Antibody variants against a bacterial CGGC domain-containing protein

The target is a bacterial CGGC domain-containing protein: MIDLNSKDYVVIVQCHIVKERCPGYNCEKAFHERTGGFAAYSRDKAYRTLNLTCGGCCGRALHRKLSNLTRRIKKQEGIDKSRIVVQLSSCITKDNFHAPPCPHLEYLKTLIARLGLDVREDTHISETSEKRRKAGLYSTNKDIE

The starting antibody Fv, numbered sequentially along each chain, is: VH: QVQLQESGPGLVKPSETLSLTCTVSGFSHISIGDHWVRQAPGKGLEWLGVIDLEGETYYNTPFTSRLTISVDTSKNQFSLKLSSVTAADTAVYYCAREDSPVDVHWGQGTLVTVSS VL: EIVLTQSPDFQSVTPKEKVTITCRASQSVRWALHWYQQKPDQSPKLLIKHASKLVSGIPSRFSGSGSGTDFTLTINSLEAEDAATYYCQQIYGERDTFGQGTKLEIK

Predicted structure:
């Protein structure tokens, strides 16, 4: 279990393709309210948040951005990378209205682990989307039912 | 589909440099890291080091002064140099590629004997 | 350095029995652990990735579990072809380590 009270930075990572249309509002709201994938975060602790995308190229850009982040935070603030947690958004981890889950989810997790960072999954998950996932409505529409 | 093949001298004299090349052929997804691993006769696997997707190298601590891993992207090759070898460096040397989706592809291994 | 300690070092087993191999890490590697099978004169073969994810093409009798420091590889109904040496590998951070290996032989 990740000790979230030991963290200073929460890095929210969204799907690059989804971000072309999604303003990130629901992810920010879920974090602000400590709901969904952020429910385990204390309401009494302030965190510094950063918002990144996967870069759309199977995670290479994400690895570079996270590596740069860890070096900058250490150099400029003396904060060790153990105080960073990466939160992969639901648009990467789950089927959603706009896209299937990222086919490279496990690859992204490997890259984050290779940096020695903690990773958590999910952000905002709407009730409507969860009902559709359980019913299989995000699968292909070959027959348009 | 992805194939890795180690090549280099099978016999190296003590105090010299062991030099191996891994040639990657076939379709390969995005590499997370290209690794060297060795196995002394009758012993377990020993991780030597990696060159990652950014070109950074990380070596197992006992080898940091003797080991160099490099890449030649134009030839789809990566290489190992281990200096100042002794009989203790006699082993089967494997190259391996960690890639997407999360998978690890291994070469067949090549025996390198350090002997006078 | 993260040290991985496997148990047992060696086990002689009867076909069709359940086999359990453990791997203990000296510090948490989260879920970043792989399991390999190696037969004599062959390269290691990846069986389980990320502690519990079965690699495509590996028989379903193999499974993995655990997180943090304690991990288990299970073979639910041993086949004669499973006689091999098994290794865990941690991939947390920049430097990998392997466990010392567990050799399985058929009685």

All structures and binding effects here are computed predictions, and none has been measured.

The first design makes the heavy-chain mutation E98N, replacing a glutamate that forms a salt bridge with target R114. Against the start, it is computed to be strongly unfavorable. No reliable binding pose emerges, possibly because asparagine lacks both the charge and the reach to hold the arginine. The start remains the incumbent, the best design so far.

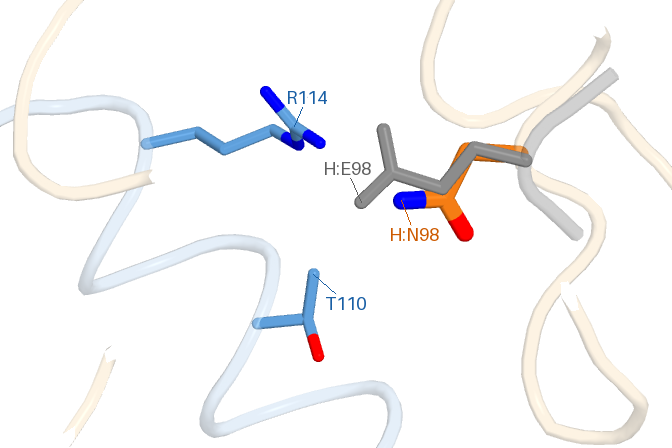
Heavy-chain E98N, with the old side chain in gray, the new one in orange, and target T110 and R114 in blue. Throughout, dashed lines are the polar contacts of just the one model drawn; the description keeps to bonds found in a majority of the models.

Light-chain D96Q replaces another acid that pairs with target R114. This too is computed to be highly unfavorable, and it is dropped. The antibody cannot be placed with confidence, so the cause is uncertain, though the longer glutamine may fit poorly beside the arginine.

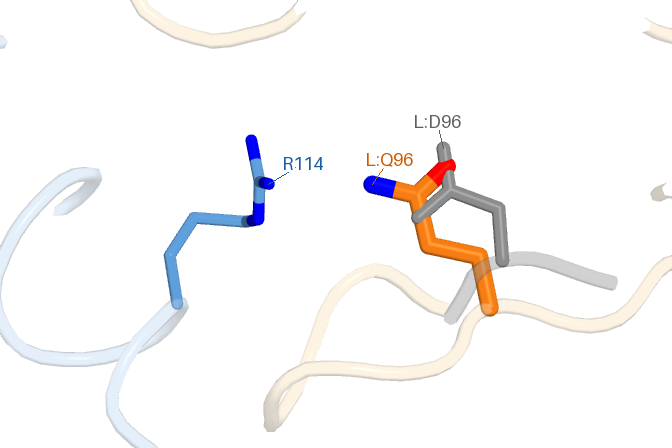
Light-chain D96Q beside target R114.

Light-chain D96T swaps the same salt-bridging aspartate for threonine. The computed effect is about neutral, and the incumbent stays. Threonine makes no lasting target contact, but the backbones of light-chain G93 and E94 gain hydrogen bonds to target R114. The charge at position 96 seems dispensable if the replacement is compact and its neighbors compensate.

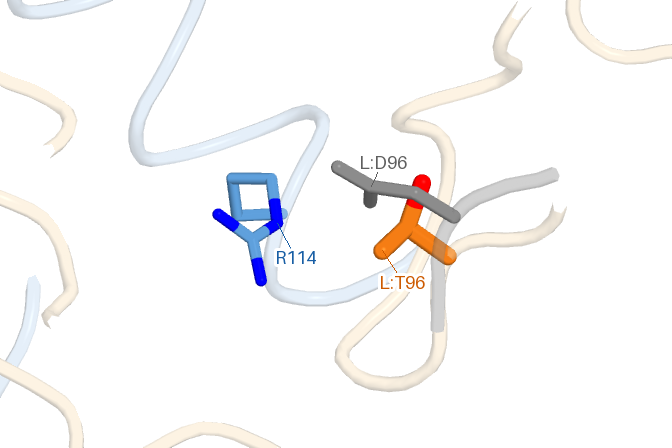
Light-chain D96T beside target R114.

Heavy-chain E54L removes a salt bridge to target R64. Predicted binding is essentially unchanged, so the mutation is not kept. Leucine rests against target H63 and R64, suggesting that nonpolar contact can stand in for the charge pair.

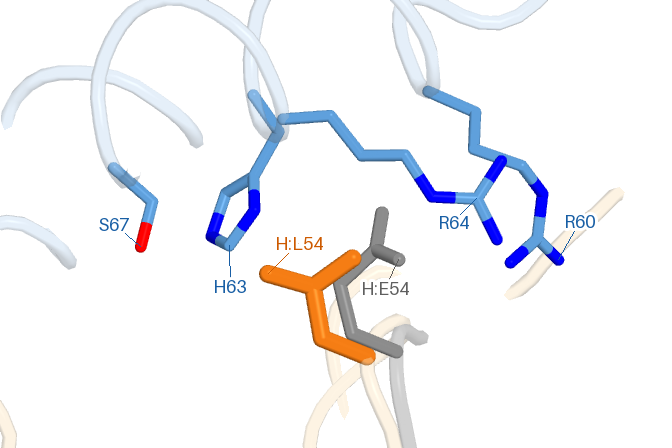
Heavy-chain E54L with target R60, H63, R64 and S67.

Light-chain E94Y puts tyrosine in place of a glutamate paired with target K81. It is computed to be favorable and becomes the incumbent. The tyrosine hydrogen-bonds to target H63 and lies against R114. The backbone of light-chain G93 also gains a hydrogen bond to that arginine, while heavy-chain V102 loses touch with target Y107. A ring with a polar tip probably offers more here than the salt bridge did.

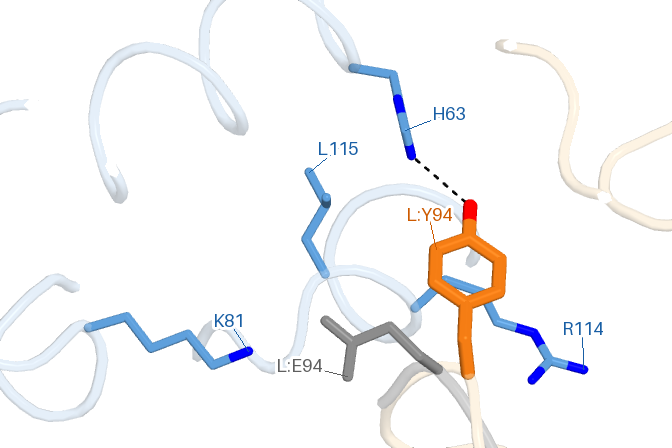
Light-chain E94Y with target H63, K81, R114 and L115.

The next design combines heavy-chain I32L and V102N. The isoleucine sits against target Y107, T110 and L111, and the valine against target E106. Together the mutations are computed to be roughly neutral, and neither is carried forward. Leucine keeps the same partners and asparagine hydrogen-bonds to target T110, while heavy-chain L53 loses contact with target L111. The gain and loss may cancel.

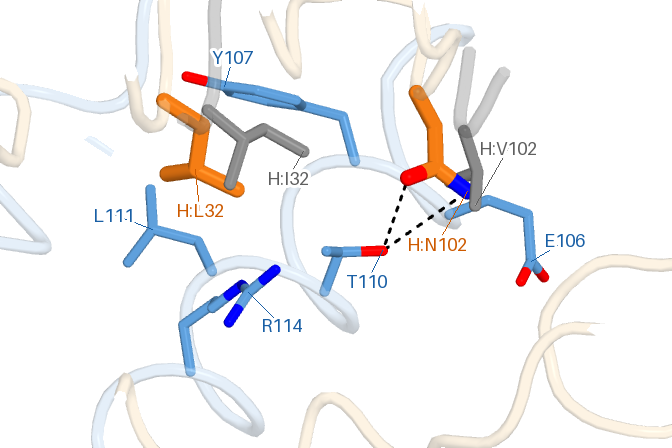
Heavy-chain I32L and V102N with target E106, Y107, T110, L111 and R114.

Light-chain G93R adds a long side chain to a glycine whose backbone hydrogen-bonds to target A113 and R114. The result is computed to be strongly unfavorable, leaving the incumbent in place. No dependable pose is found. Backbone hydrogen bonds require a close approach, which likely leaves little room for arginine.

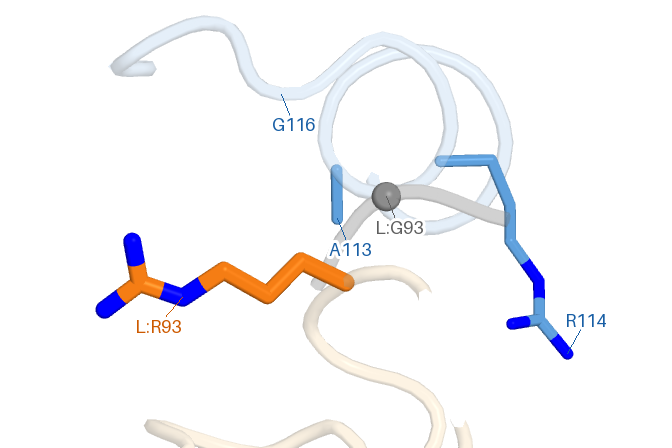
Light-chain G93R with target A113, R114 and G116.

Light-chain K53Y and Y92S come together. The lysine leans on target E106 and forms a salt bridge with it. The tyrosine covers target A113, G116 and L117 and hydrogen-bonds to the G116 backbone. This pair is computed to be unfavorable by a wide margin and is discarded. It yields no trustworthy pose, and the cause could be the lost charge pair, the lost aromatic surface or both.

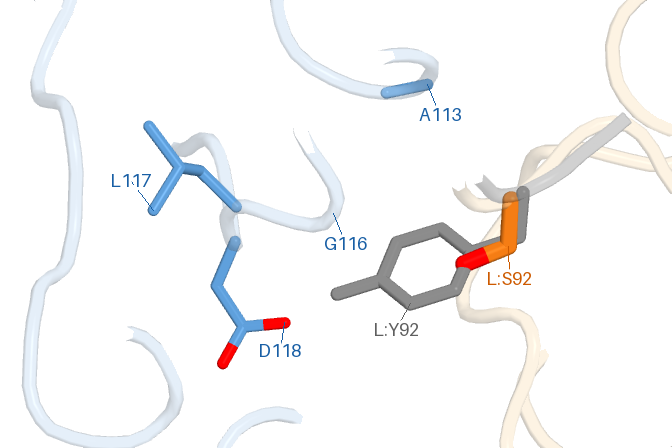
Light-chain Y92S with target A113, G116, L117 and D118.

Heavy-chain S31V and D52Y alter residues that only graze target Y107 and H63, respectively. The design is computed to be highly unfavorable, and the incumbent holds. Valine finds no steady partner, while the new tyrosine presses on target R114. Heavy-chain L53 loses its contacts with target H63 and L111, and light-chain Y94 loses its hydrogen bond to H63. The added ring may crowd its neighbors, although a role for the valine cannot be excluded.

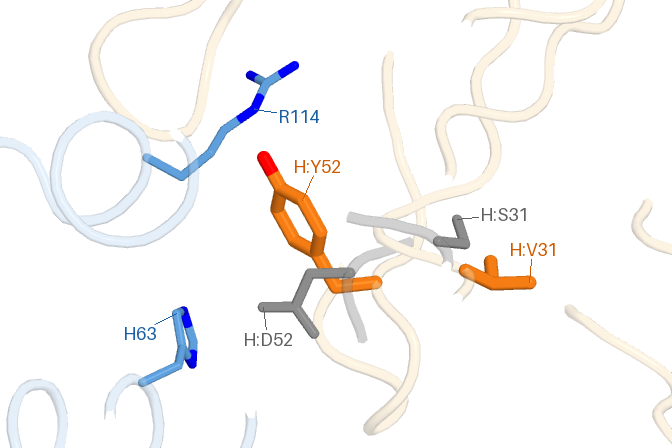
Heavy-chain D52Y and S31V with target H63 and R114.

Heavy-chain D52N turns that same aspartate, at the fringe of target H63, into an amide. Computed to be favorable, it joins light-chain E94Y in the incumbent. Asparagine still only brushes H63, but heavy-chain E54 gains a hydrogen bond to that histidine, and heavy-chain V102 regains target Y107. The benefit looks indirect: removing a charge without adding bulk may let the nearby glutamate settle better.

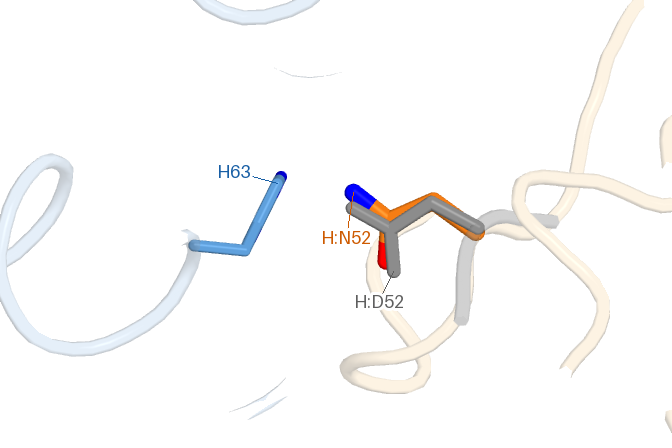
Heavy-chain D52N beside target H63.

Heavy-chain V102P is paired with light-chain Y92W. The valine touches target E106 and Y107, while the tyrosine lies over target A113, G116 and L117, hydrogen-bonding to the G116 backbone. The combination is computed to be favorable, and both mutations enter the incumbent. Each new residue keeps its predecessor's packing partners, though the hydrogen bond is gone. Proline may stiffen its loop and tryptophan may cover the patch more fully, but neither can be credited alone.

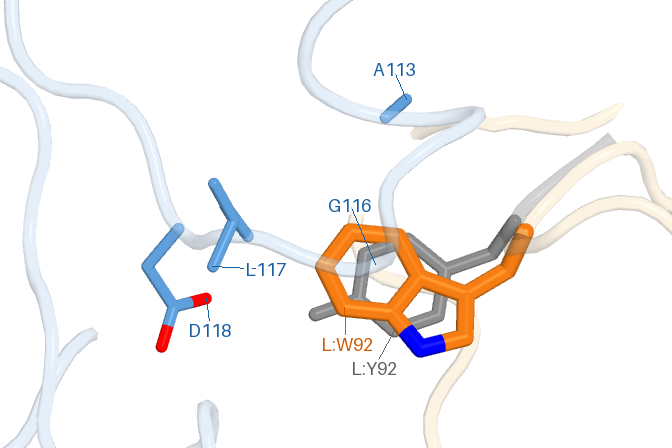
Light-chain Y92W with target A113, G116, L117 and D118.

Another design joins heavy-chain N52A to light-chain G93W. The asparagine skims target H63, and the glycine backbone bonds to target A113 and R114. These mutations are computed to be strongly unfavorable and are set aside. Alanine has no stable contact. Tryptophan reaches target K81 and keeps the backbone bond to A113, but not to R114. Heavy-chain L53, E54 and S100 also lose their respective contacts with target L111, H63 and H104. Bulk at the glycine is again a plausible cause, though the alanine may contribute.

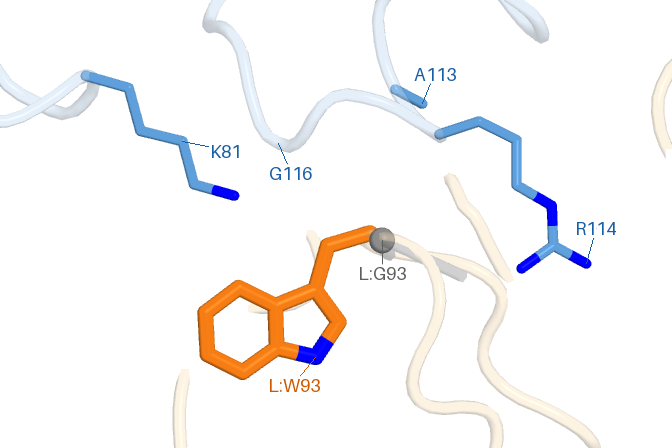
Light-chain G93W with target K81, A113, R114 and G116.

Light-chain W31Y shrinks an aromatic side chain that rests on target K109, A113 and V119. The mutation is computed to be unfavorable, so tryptophan stays. Tyrosine meets target E106 instead, and the pose shifts. Heavy-chain E56 gains a salt bridge to target K81, but heavy-chain I32 leaves target Y107 and T110, and light-chain R30 approaches the like-charged target K109. The larger ring appears to help hold the antibody in register.

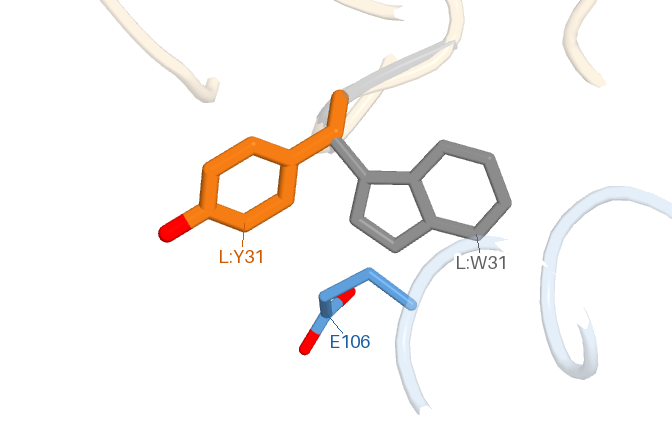
Light-chain W31Y near target E106, with the old binder laid onto the new pose.

Heavy-chain L53Y accompanies light-chain Y94S. The leucine contacts target R60, H63 and L111, with a backbone hydrogen bond to R60, while the tyrosine engages target H63 and R114. The outcome is computed to be unfavorable, and the incumbent is unchanged. The new tyrosine lies against target R64, serine scarcely reaches target R114, and heavy-chain E54 and S100 lose their hydrogen bonds to target H63 and H104. Either mutation could loosen the packing around H63.

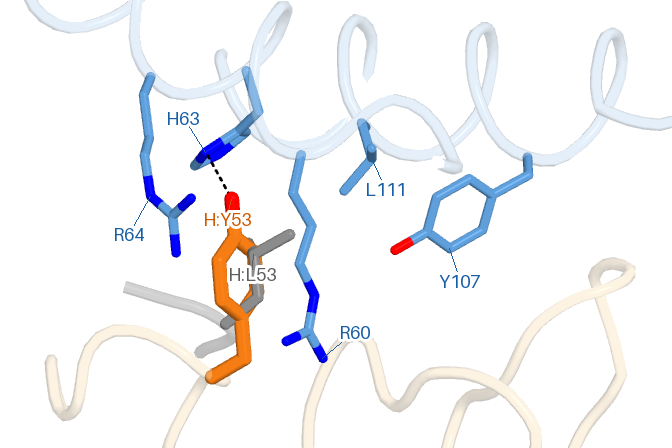
Heavy-chain L53Y with target R60, H63, R64, Y107 and L111.

Heavy-chain E54D shortens the glutamate that hydrogen-bonds to target H63 and both packs and pairs with target R64. This is computed to be unfavorable and is not kept. The antibody adopts a different pose, with aspartate contacting target S67, T70, R71 and K81. Since leucine is tolerated here in an earlier background, reach and packing surface may matter more than charge alone.

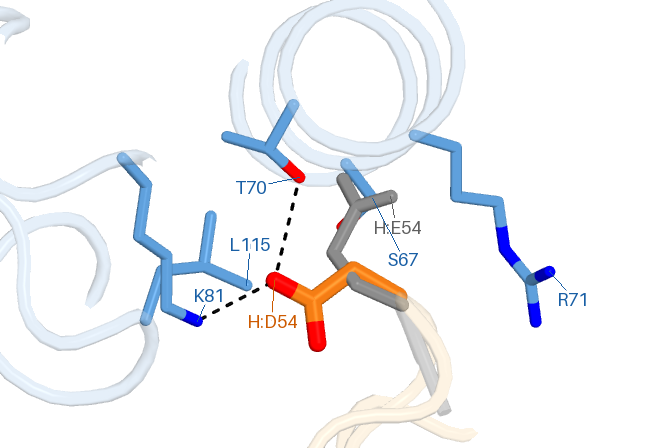
Heavy-chain E54D with target S67, T70, R71, K81 and L115, with the old binder laid onto the new pose.

The best design overall carries heavy-chain D52N and V102P with light-chain Y92W and E94Y. It is computed to be far more favorable than the start, and its interface is predicted with confidence.

Its sequence is: VH: QVQLQESGPGLVKPSETLSLTCTVSGFSHISIGDHWVRQAPGKGLEWLGVINLEGETYYNTPFTSRLTISVDTSKNQFSLKLSSVTAADTAVYYCAREDSPPDVHWGQGTLVTVSS VL: EIVLTQSPDFQSVTPKEKVTITCRASQSVRWALHWYQQKPDQSPKLLIKHASKLVSGIPSRFSGSGSGTDFTLTINSLEAEDAATYYCQQIWGYRDTFGQGTKLEIK

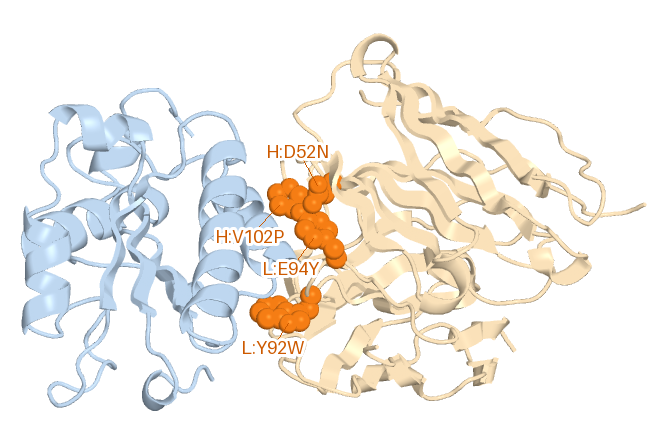
The whole final complex, with the target in pale blue, the binder in pale orange and side chains that differ from the start as orange spheres.

The predictions favor a binder that surrounds target R114, using glutamate at heavy-chain 98, a compact residue at light-chain 96, and a tyrosine at light-chain 94 that also reaches target H63. Around target A113, they favor tryptophan at light-chain 31, a large aromatic at light-chain 92 and glycine at light-chain 93 for a close backbone approach.

On the heavy chain, the favored design places aliphatic side chains at 32 and 53 against the target surface around Y107, L111 and H63, with proline at 102 beside target E106. It has a small neutral amide at heavy-chain 52 and enough length at 54 to reach target R64. The changes to avoid are bulk at light-chain 93, glutamine at light-chain 96, a smaller ring at light-chain 31, aspartate at heavy-chain 54 and asparagine at heavy-chain 98. Paired mutations also argue, less firmly, against rings at heavy-chain 52 and 53 and serine at light-chain 92 and 94.